The starting design is a 73-residue minibinder that lays its first helix along a largely helical surface of its target, an RNA polymerase sigma subunit from Actinomycetes.

Target: MADDQHDAFDRIYRHHHDAVRRFLGRRLAAAEVDDATAEVFVVAWRRHDELPAAHRVLPWLYGVARLVLANEFRRARRADQLAHRVGTLADAPPPDTPAAVVDRLTVAQAFDTLPERDQEVLRLVAWEQLTTAEVAVALGCARTTAAMRISRAGKRLARALDRPATTPIEQGVH

Starting design: MSLVKEVFKLIDEADILQELGVVRIGGKFVLPGKSKEELKKMKEEKLENSKINGRVSEESIERVFEVLEKLVD

Co-folded model of the target and the binder:
């Protein structure tokens, strides 16, 4: 009945709104988060007949959020230039720099050298703490494909961490 | 979990360092324009938000602010 579908969607919204908002807040400027969150749930409402089983709803919503993000990133890239991380840009740190600062900035620089697709799958694992099966739902791909992408991205990250700090421009980022 | 989750602790901490304005001046990493009182307030805000948002653990916030205190006399 129509009231049952409305009640079921209201439960999904209440249960998952904060997780979706945090997902978008990790990836968008604060000013854009609320509109993007609303757009995710508008899309979910329009496709509510296609919602998966309850335990897969959140990774499915992350898949919708990824599409909303793609539109936001495309718009942002046309409006803004790519910003570089501050810190260990190609130069060795001074000897008296705290090791903790060097380690963190070096690791972040290495991560930034990865292709965006690799960064995305690593974020899903680390930030959203998705299993391989949940990543597959979020990416809209087979579980074996998700496993392969996670493994590849992890290996590329490990290789980037083993290299001395250099400018990523020489490789043609992206 | 894997190396990825452990590495992301460092990535997340680096993002906080950069958000708060750690920059390189004269071959040193510094935190210009911040006082110890401002750091204390910022730390309290990050700890409260960690309880709500869950992205960065309280342990990571403590480690970052230990580092930042070394950059501010």
């Amino acid at each position: 009945m129509a009231d049952d579908q409305h009640d079921a969607f209201d439960r999904i919204y209440r249960h998952h709104h904060d997780a979706v908002r945090r997902f978008l807040g990790r990836r968008l400027a604060a000013a854009e988060v609320d509109d993007a969150t609303a757009e995710v749930f508008v899309v979910a409402w329009r496709r509510h007949d296609e919602l998966p089983a309850a335990h897969r709803v959140l990774p499915w919503l992350y898949g919708v959020a990824r599409l909303v993000l793609a539109n936001e990133f495309r718009r942002a890239r046309r409006a803004d230039q790519l910003a570089h991380r501050v810190g260990t840009l190609a130069d060795a740190p001074p000897p008296d720099t705290p090791a903790a600062v060097v380690d963190r900035l070096t690791v972040a620089q290495a991560f930034d050298t990865l292709p965006e697709r690799d960064q995305e799958v690593l974020r899903l694992v680390a930030w959203e703490q998705l299993t391989t099966a949940e990543v597959a739902v979020a990416l809209g791909c087979a579980r074996t494909t998700a496993a392969m992408r996670i493994s590849r991205a992890g290996k590329r990250l490990a290789r980037a961490l083993d290299r001395p700090a250099t400018t990523p421009i020489e490789q043609g980022v992206h | 979990m894997s190396l990825v989750k452990e590495v992301f602790k460092l990535i997340d901490e680096a993002d906080i360092l950069q958000e708060l304005g750690v920059v390189r001046i004269g071959g040193k990493f510094v935190l210009p324009g911040k006082s110890k009182e401002e750091l204390k307030k910022m730390k309290e805000e990050k700890l409260e938000n960690s309880k709500i948002n869950g992205r960065v653990s309280e342990e990571s916030i403590e480690r970052v602010f230990e580092v930042l205190e070394k950059l501010v006399d």

On that helix, binder F8 nestles among target F111, L122, R123, A126 and W127, flanked by the binder's nonpolar V4, V7 and I11. Binder D12 hydrogen-bonds to target W127, and binder E13 forms a salt bridge with target R104. Two binder strands add contacts around target A92 to L105.

Every structure and outcome here is computed, and none has been measured. Each trial mutates the template, meaning the best design so far, and is judged against it.

## Trial 1

Binder D12 hydrogen-bonds to target W127, while R24, on the binder's first strand, bonds to the backbone of target A92 and rests on P94. Is D12F+R24Y harmful or helpful?

Prediction: Very harmful, apparently. No reliable bound arrangement emerges. Losing both hydrogen bonds could explain this, though the mutations cannot be judged separately.

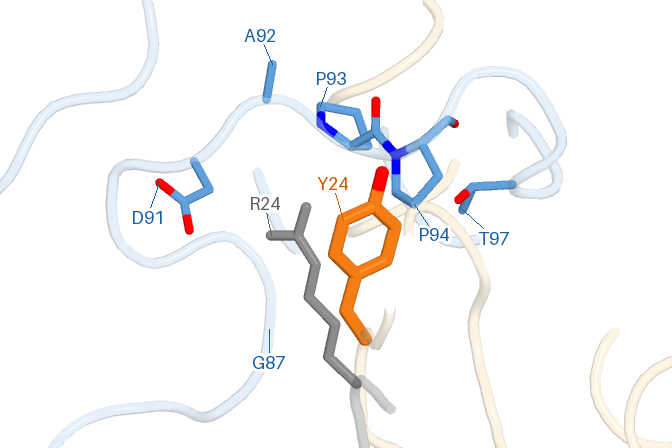
R24Y laid onto the earlier pose near target A92 and P94, with the old side chain gray, the new one orange and target residues blue. Throughout, dashed lines are the polar contacts of just the one model drawn; the text counts only contacts that most of the models share.

## Trial 2

At opposite ends of the binder's first helix, L3 has no lasting contact and Q18 touches target R85 and L105. Is binding weaker or stronger with L3F+Q18R?

Prediction: Stronger, and this becomes the template. F3 reaches target L157, A158 and L161. R18 keeps target L105 and forms a salt bridge with D112, although binder D15 loses its bridge to target R85. Both the added nonpolar packing and the new charge pair may contribute.

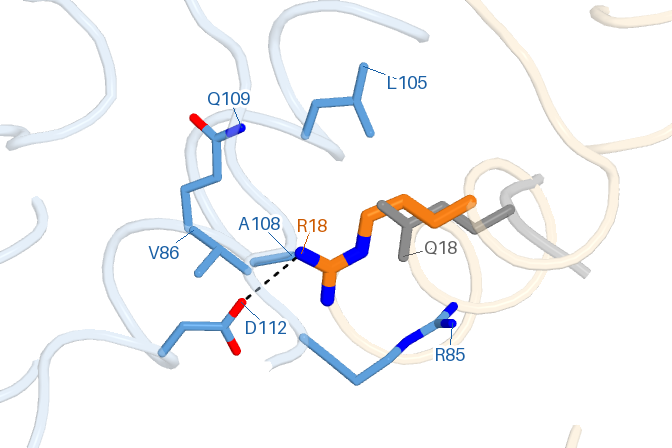
Q18R beside target R85, L105 and D112.

## Trial 3

Binder F8 occupies the pocket around target F111 and L122, and binder A14 lies against target R104 and L105. Does binding go up, go down or stay flat after F8Y+A14F?

Prediction: Far down. The binder finds no convincing placement. The pocket may resist burying a hydroxyl, or a ring may not fit where alanine sat.

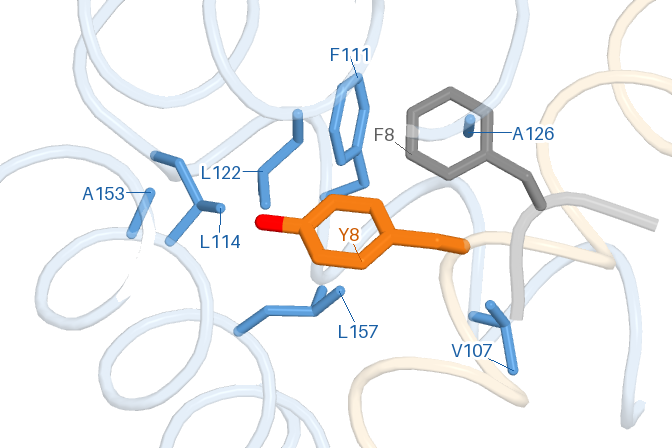
F8Y laid onto the earlier pose among target F111, L122 and A126.

## Trial 4

Near binder F8 and its pocket, binder L10 leans on target R104 and V107. Is F8K+L10F bad news for binding?

Prediction: Yes, binding suffers badly. There is no dependable structure to inspect, but putting charged lysine into a mostly nonpolar pocket is the likelier culprit.

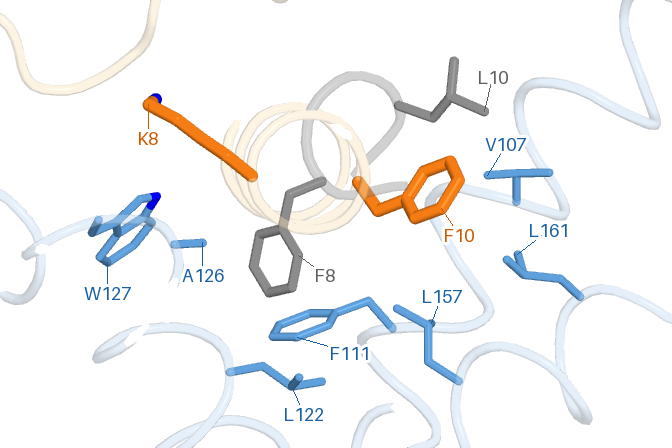
F8K+L10F with target V107, F111, L122 and W127.

## Trial 5

Binder F8 spans the pocket from target F111 to W127, while I52, on the binder's second helix, grazes target R21 and R22. Does F8W+I52M harm or help?

Prediction: It harms, apparently. W8 keeps the same partners, but the binder shifts. Its V7 leaves target L157 and L161, and its R18 approaches the like-charged target R85. The larger ring may be levering the helix out of place.

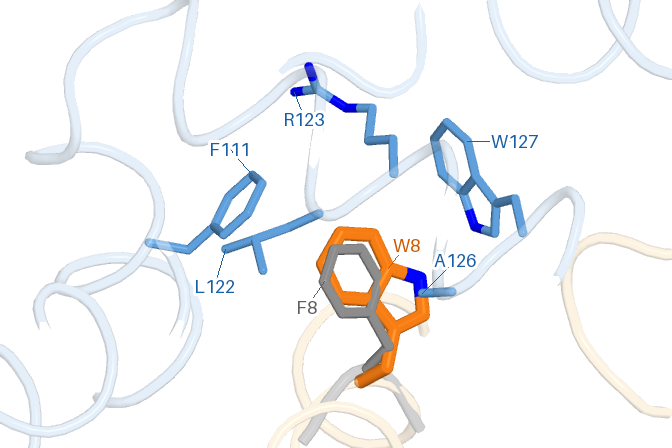
F8W among target F111, L122, R123, A126 and W127.

## Trial 6

Binder V7 sits against target L157 and L161, and K28, on the binder's second strand, brushes target P94 and D96. Weaker or stronger: the binder with V7F+K28G?

Prediction: Weaker. F7 touches both leucines, but the binder moves and its F3 loses them. The two rings probably compete for one patch, and a new hydrogen bond from binder R24 to target Q109 seems too little compensation.

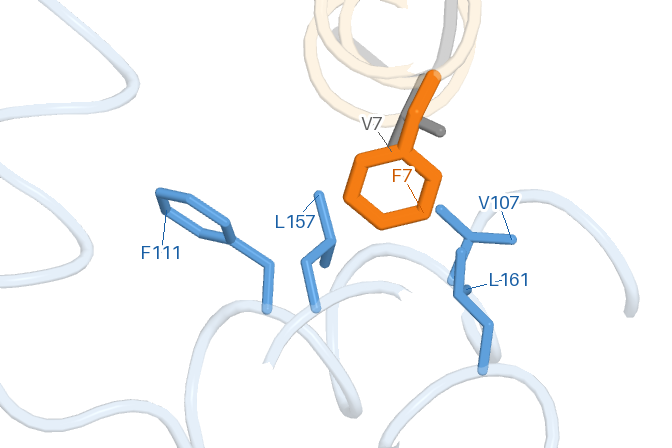
V7F beside target L157 and L161.

## Trial 7

Binder K5 skims target V125, A126 and Q129, while binder A14 is tucked against target R104 and L105. Is binding up, down or flat after K5R+A14R?

Prediction: Down. R5 meets target A126, and R14 forms a salt bridge with target D112. However, the binder shifts, pulling its L17 off target V101 and R104 and its R18 off target L105. Fitting in a long side chain may cost more than the bridge returns.

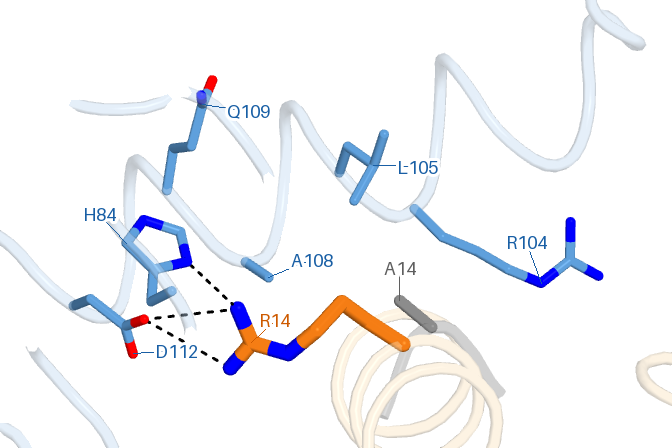
A14R near target L105, A108 and D112.

## Trial 8

Binder V4 contacts target L122, and binder L10 contacts target R104 and V107. Frankly, is V4K+L10D bad news for binding?

Prediction: Yes, very bad news. No trustworthy complex emerges. Both mutations put charge on the helix's nonpolar face, where shedding water would presumably be costly.

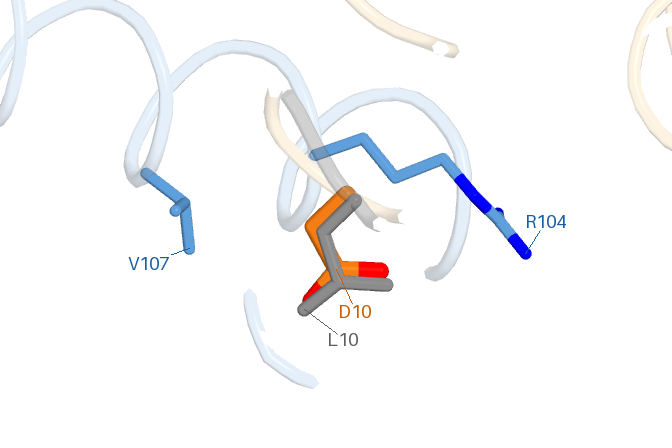
L10D with target R104 and V107.

## Trial 9

Binder L10 rests on target R104 and V107, while V67, on the binder's third helix, just reaches target A100 and V101. Is L10K+V67I harmful or helpful?

Prediction: Neither, apparently, so the template stays. K10 keeps target V107 and forms a salt bridge with D103, and I67 settles on target A100. Binder I11 loses target V107, perhaps offsetting these gains. Position 10 seems open enough to accept lysine's flexible chain.

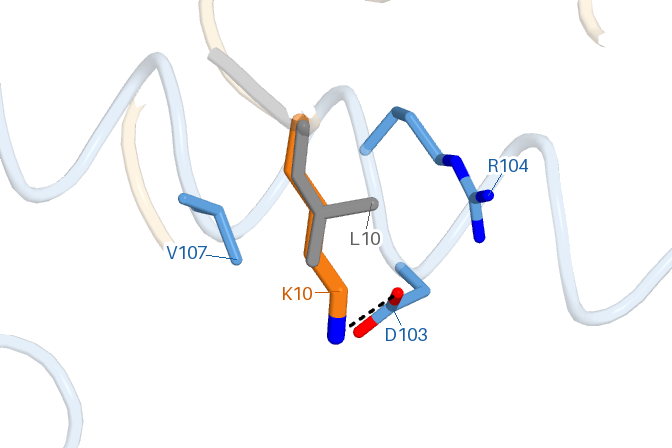
L10K beside target D103, R104 and V107.

## Trial 10

F29, on the binder's second strand, touches target L89, T97, V101 and L105. R55, in a binder loop, lies against target R26. Is binding weaker or stronger with F29Y+R55K?

Prediction: Stronger, and both mutations join the template. K55 keeps target R26, while Y29 retains target L105 and hydrogen-bonds to D103. The binder resettles, giving its R24 a salt bridge to target D103 and a hydrogen bond to T106. Tyrosine's hydroxyl plausibly encourages this polar network, though its effect is not isolated.

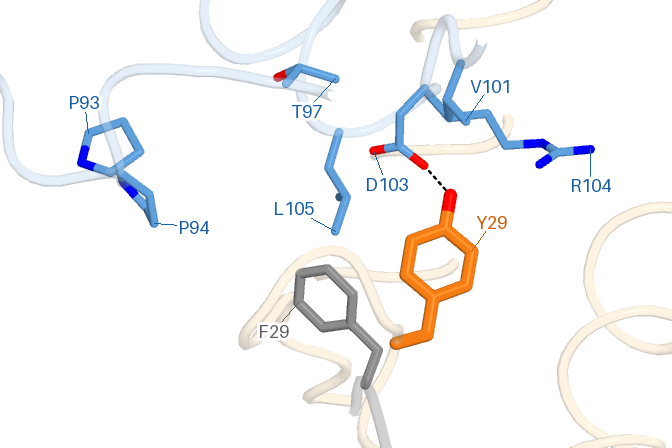
F29Y near target D103 and L105.

## Trial 11

Binder L10 now rests on target V107, and binder V67 grazes target R104. Up, down or flat: binding after L10Y+V67I?

Prediction: Flat, leaving the template unchanged. Y10 spreads across target V102, R104, V107 and I169, while I67 remains peripheral. The added contacts bring no clear gain, again suggesting that position 10 is tolerant.

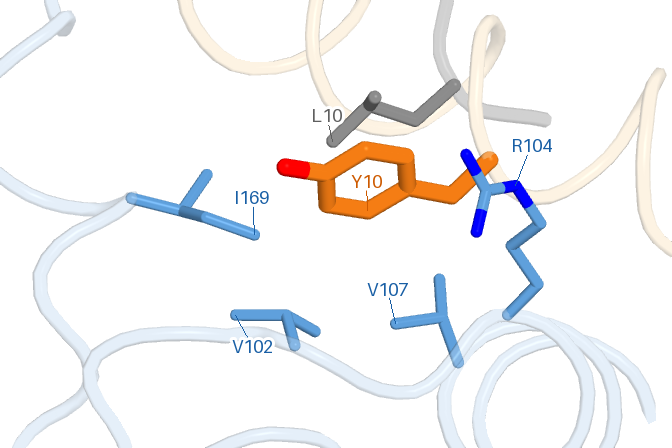
L10Y among target V102, R104, V107 and I169.

## Trial 12

Binder E13 forms a salt bridge with target R104, and binder D15 lightly brushes target W127. Is E13I+D15E bad news for binding?

Prediction: Yes, binding suffers. I13 still touches target R104 but cannot pair with its charge, and E15 finds no stable partner. The binder shifts, and its R24 loses the hydrogen bond to target T106. The missing salt bridge is a likely cause.

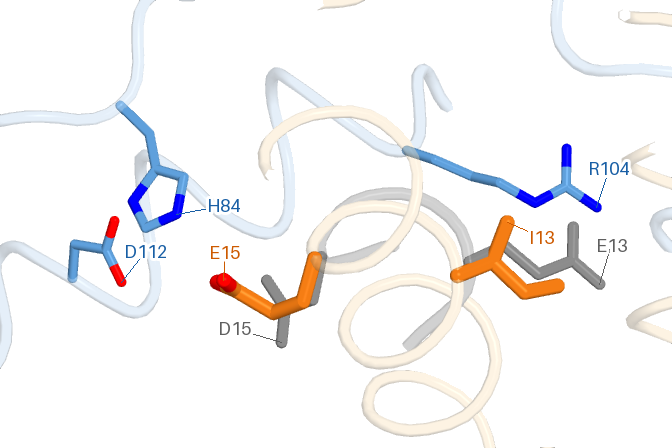
E13I+D15E near target H84, R104 and D112, with the old binder laid onto the new pose.

## Trial 13

Binder F8 fills its pocket, and binder I11 shares target F111 with it. Is F8Y+I11L harmful or helpful?

Prediction: Severely harmful, apparently. L11 reaches target V107, A108 and F111, but Y8 keeps only target A126. As the binder moves, its V4 loses target L122 and its V7 loses target L161. Together with trial 3, this suggests that the pocket accommodates a hydroxyl poorly.

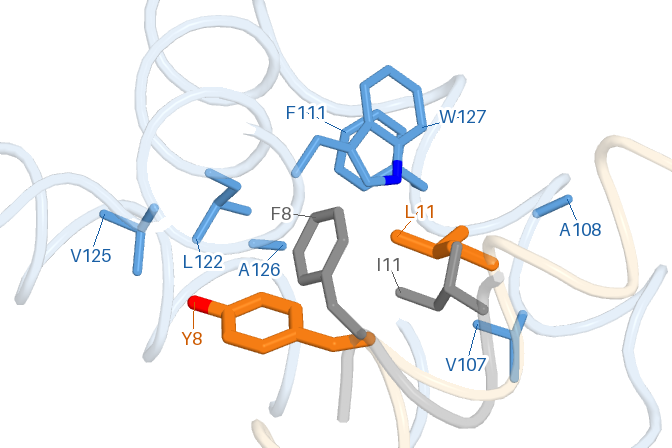
F8Y+I11L with target V107, F111, L122 and A126.

## Trial 14

Binder F3 covers target L157, A158 and L161, and binder K55 leans on target R26. Is the binder weaker or stronger with F3Y+K55E?

Prediction: Neither, and the template stands. Y3 keeps only target A158, and E55 scarcely reaches target R26. Binder I11 regains target V107, which may balance those losses.

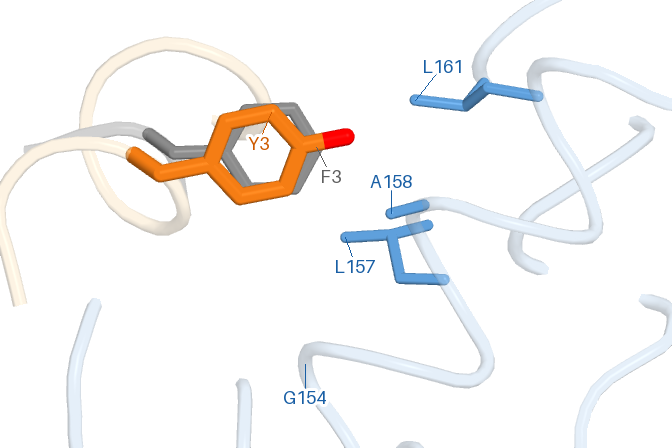
F3Y beside target L157, A158 and L161.

## Trial 15

Binder K5 only skims target V125, A126 and Q129, and V56, in a binder loop, has no regular partner. Does binding rise, fall or stay flat after K5Q+V56S?

Prediction: It rises, making this the template. Neither new residue holds a contact with the target. Elsewhere, binder I11 regains target V107 and binder I52 gains a backbone hydrogen bond with target R21, while binder M1 and K55 lose their packing. The contacts offer no clear explanation, so the effect may be indirect.

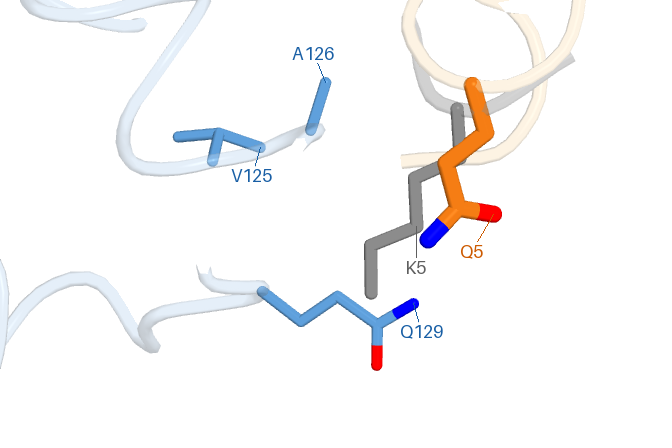
K5Q near target V125, A126 and Q129.

## Trial 16

Binder D15 grazes target W127, and G27, in a binder loop, grazes target D96 and T97. Does D15Y+G27Y spell bad news for binding?

Prediction: Yes, binding drops. Y15 lies on target W127 and hydrogen-bonds to D112, while Y27 just brushes target P94. Yet the binder shifts, and its L17 and R18 leave target L105. The added bulk may displace more useful packing.

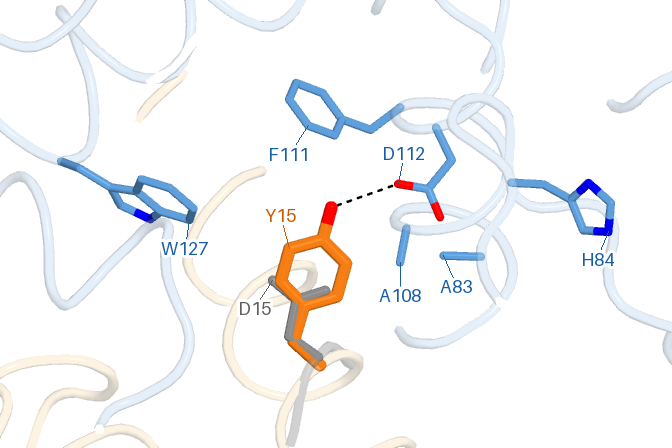
D15Y beside target D112 and W127.

## Trial 17

Binder Y29 hydrogen-bonds to target D103 and rests on L105, while binder K55 hovers at the edge of target G25, R26 and L28. Is Y29A+K55E harmful or helpful?

Prediction: Very harmful, apparently. A29 touches only target T97. In the shifted binder, R24 loses its salt bridge to target D103 and R18 loses target L105. Since K55E was tolerated in trial 14, removing the tyrosine is the likelier cause.

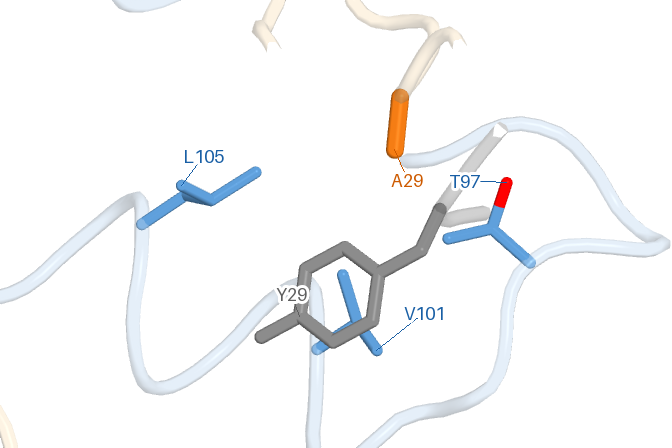
Y29A near target T97, V101 and L105, with the old binder laid onto the new pose.

## What the target wants

The best design is the template from trial 15, carrying L3F+K5Q+Q18R+F29Y+R55K+V56S. It is predicted to bind far better than the start, with a confidently modelled interface.

Final design: MSFVQEVFKLIDEADILRELGVVRIGGKYVLPGKSKEELKKMKEEKLENSKINGKSSEESIERVFEVLEKLVD

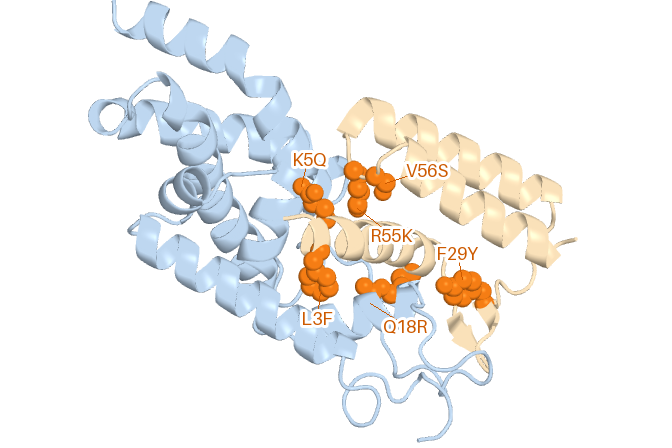
The final complex, with the target pale blue, the binder pale orange and the side chains that differ from the start as orange spheres.

The predictions favor a helix with a closely fitting nonpolar face. At its center is phenylalanine at binder position 8, in the pocket around target F111, L122 and W127. Compact binder V4, V7, I11 and A14 surround it, and binder F3 extends the face to target L157 and L161. Binder position 10 is more forgiving, accepting lysine or tyrosine.

Around that core, the predictions favor matched polar partners: binder D12 with target W127, binder E13 with target R104, binder R18 with target D112, and binder R24 and Y29 with target D103.

Because mutations came in pairs, single-position lessons remain inferences. Still, the predictions argue against replacing binder F8, enlarging V7 or A14, charging V4, or stripping out those polar partners. Above all, they disfavor gaining a local contact at the price of unseating the helix's existing packing.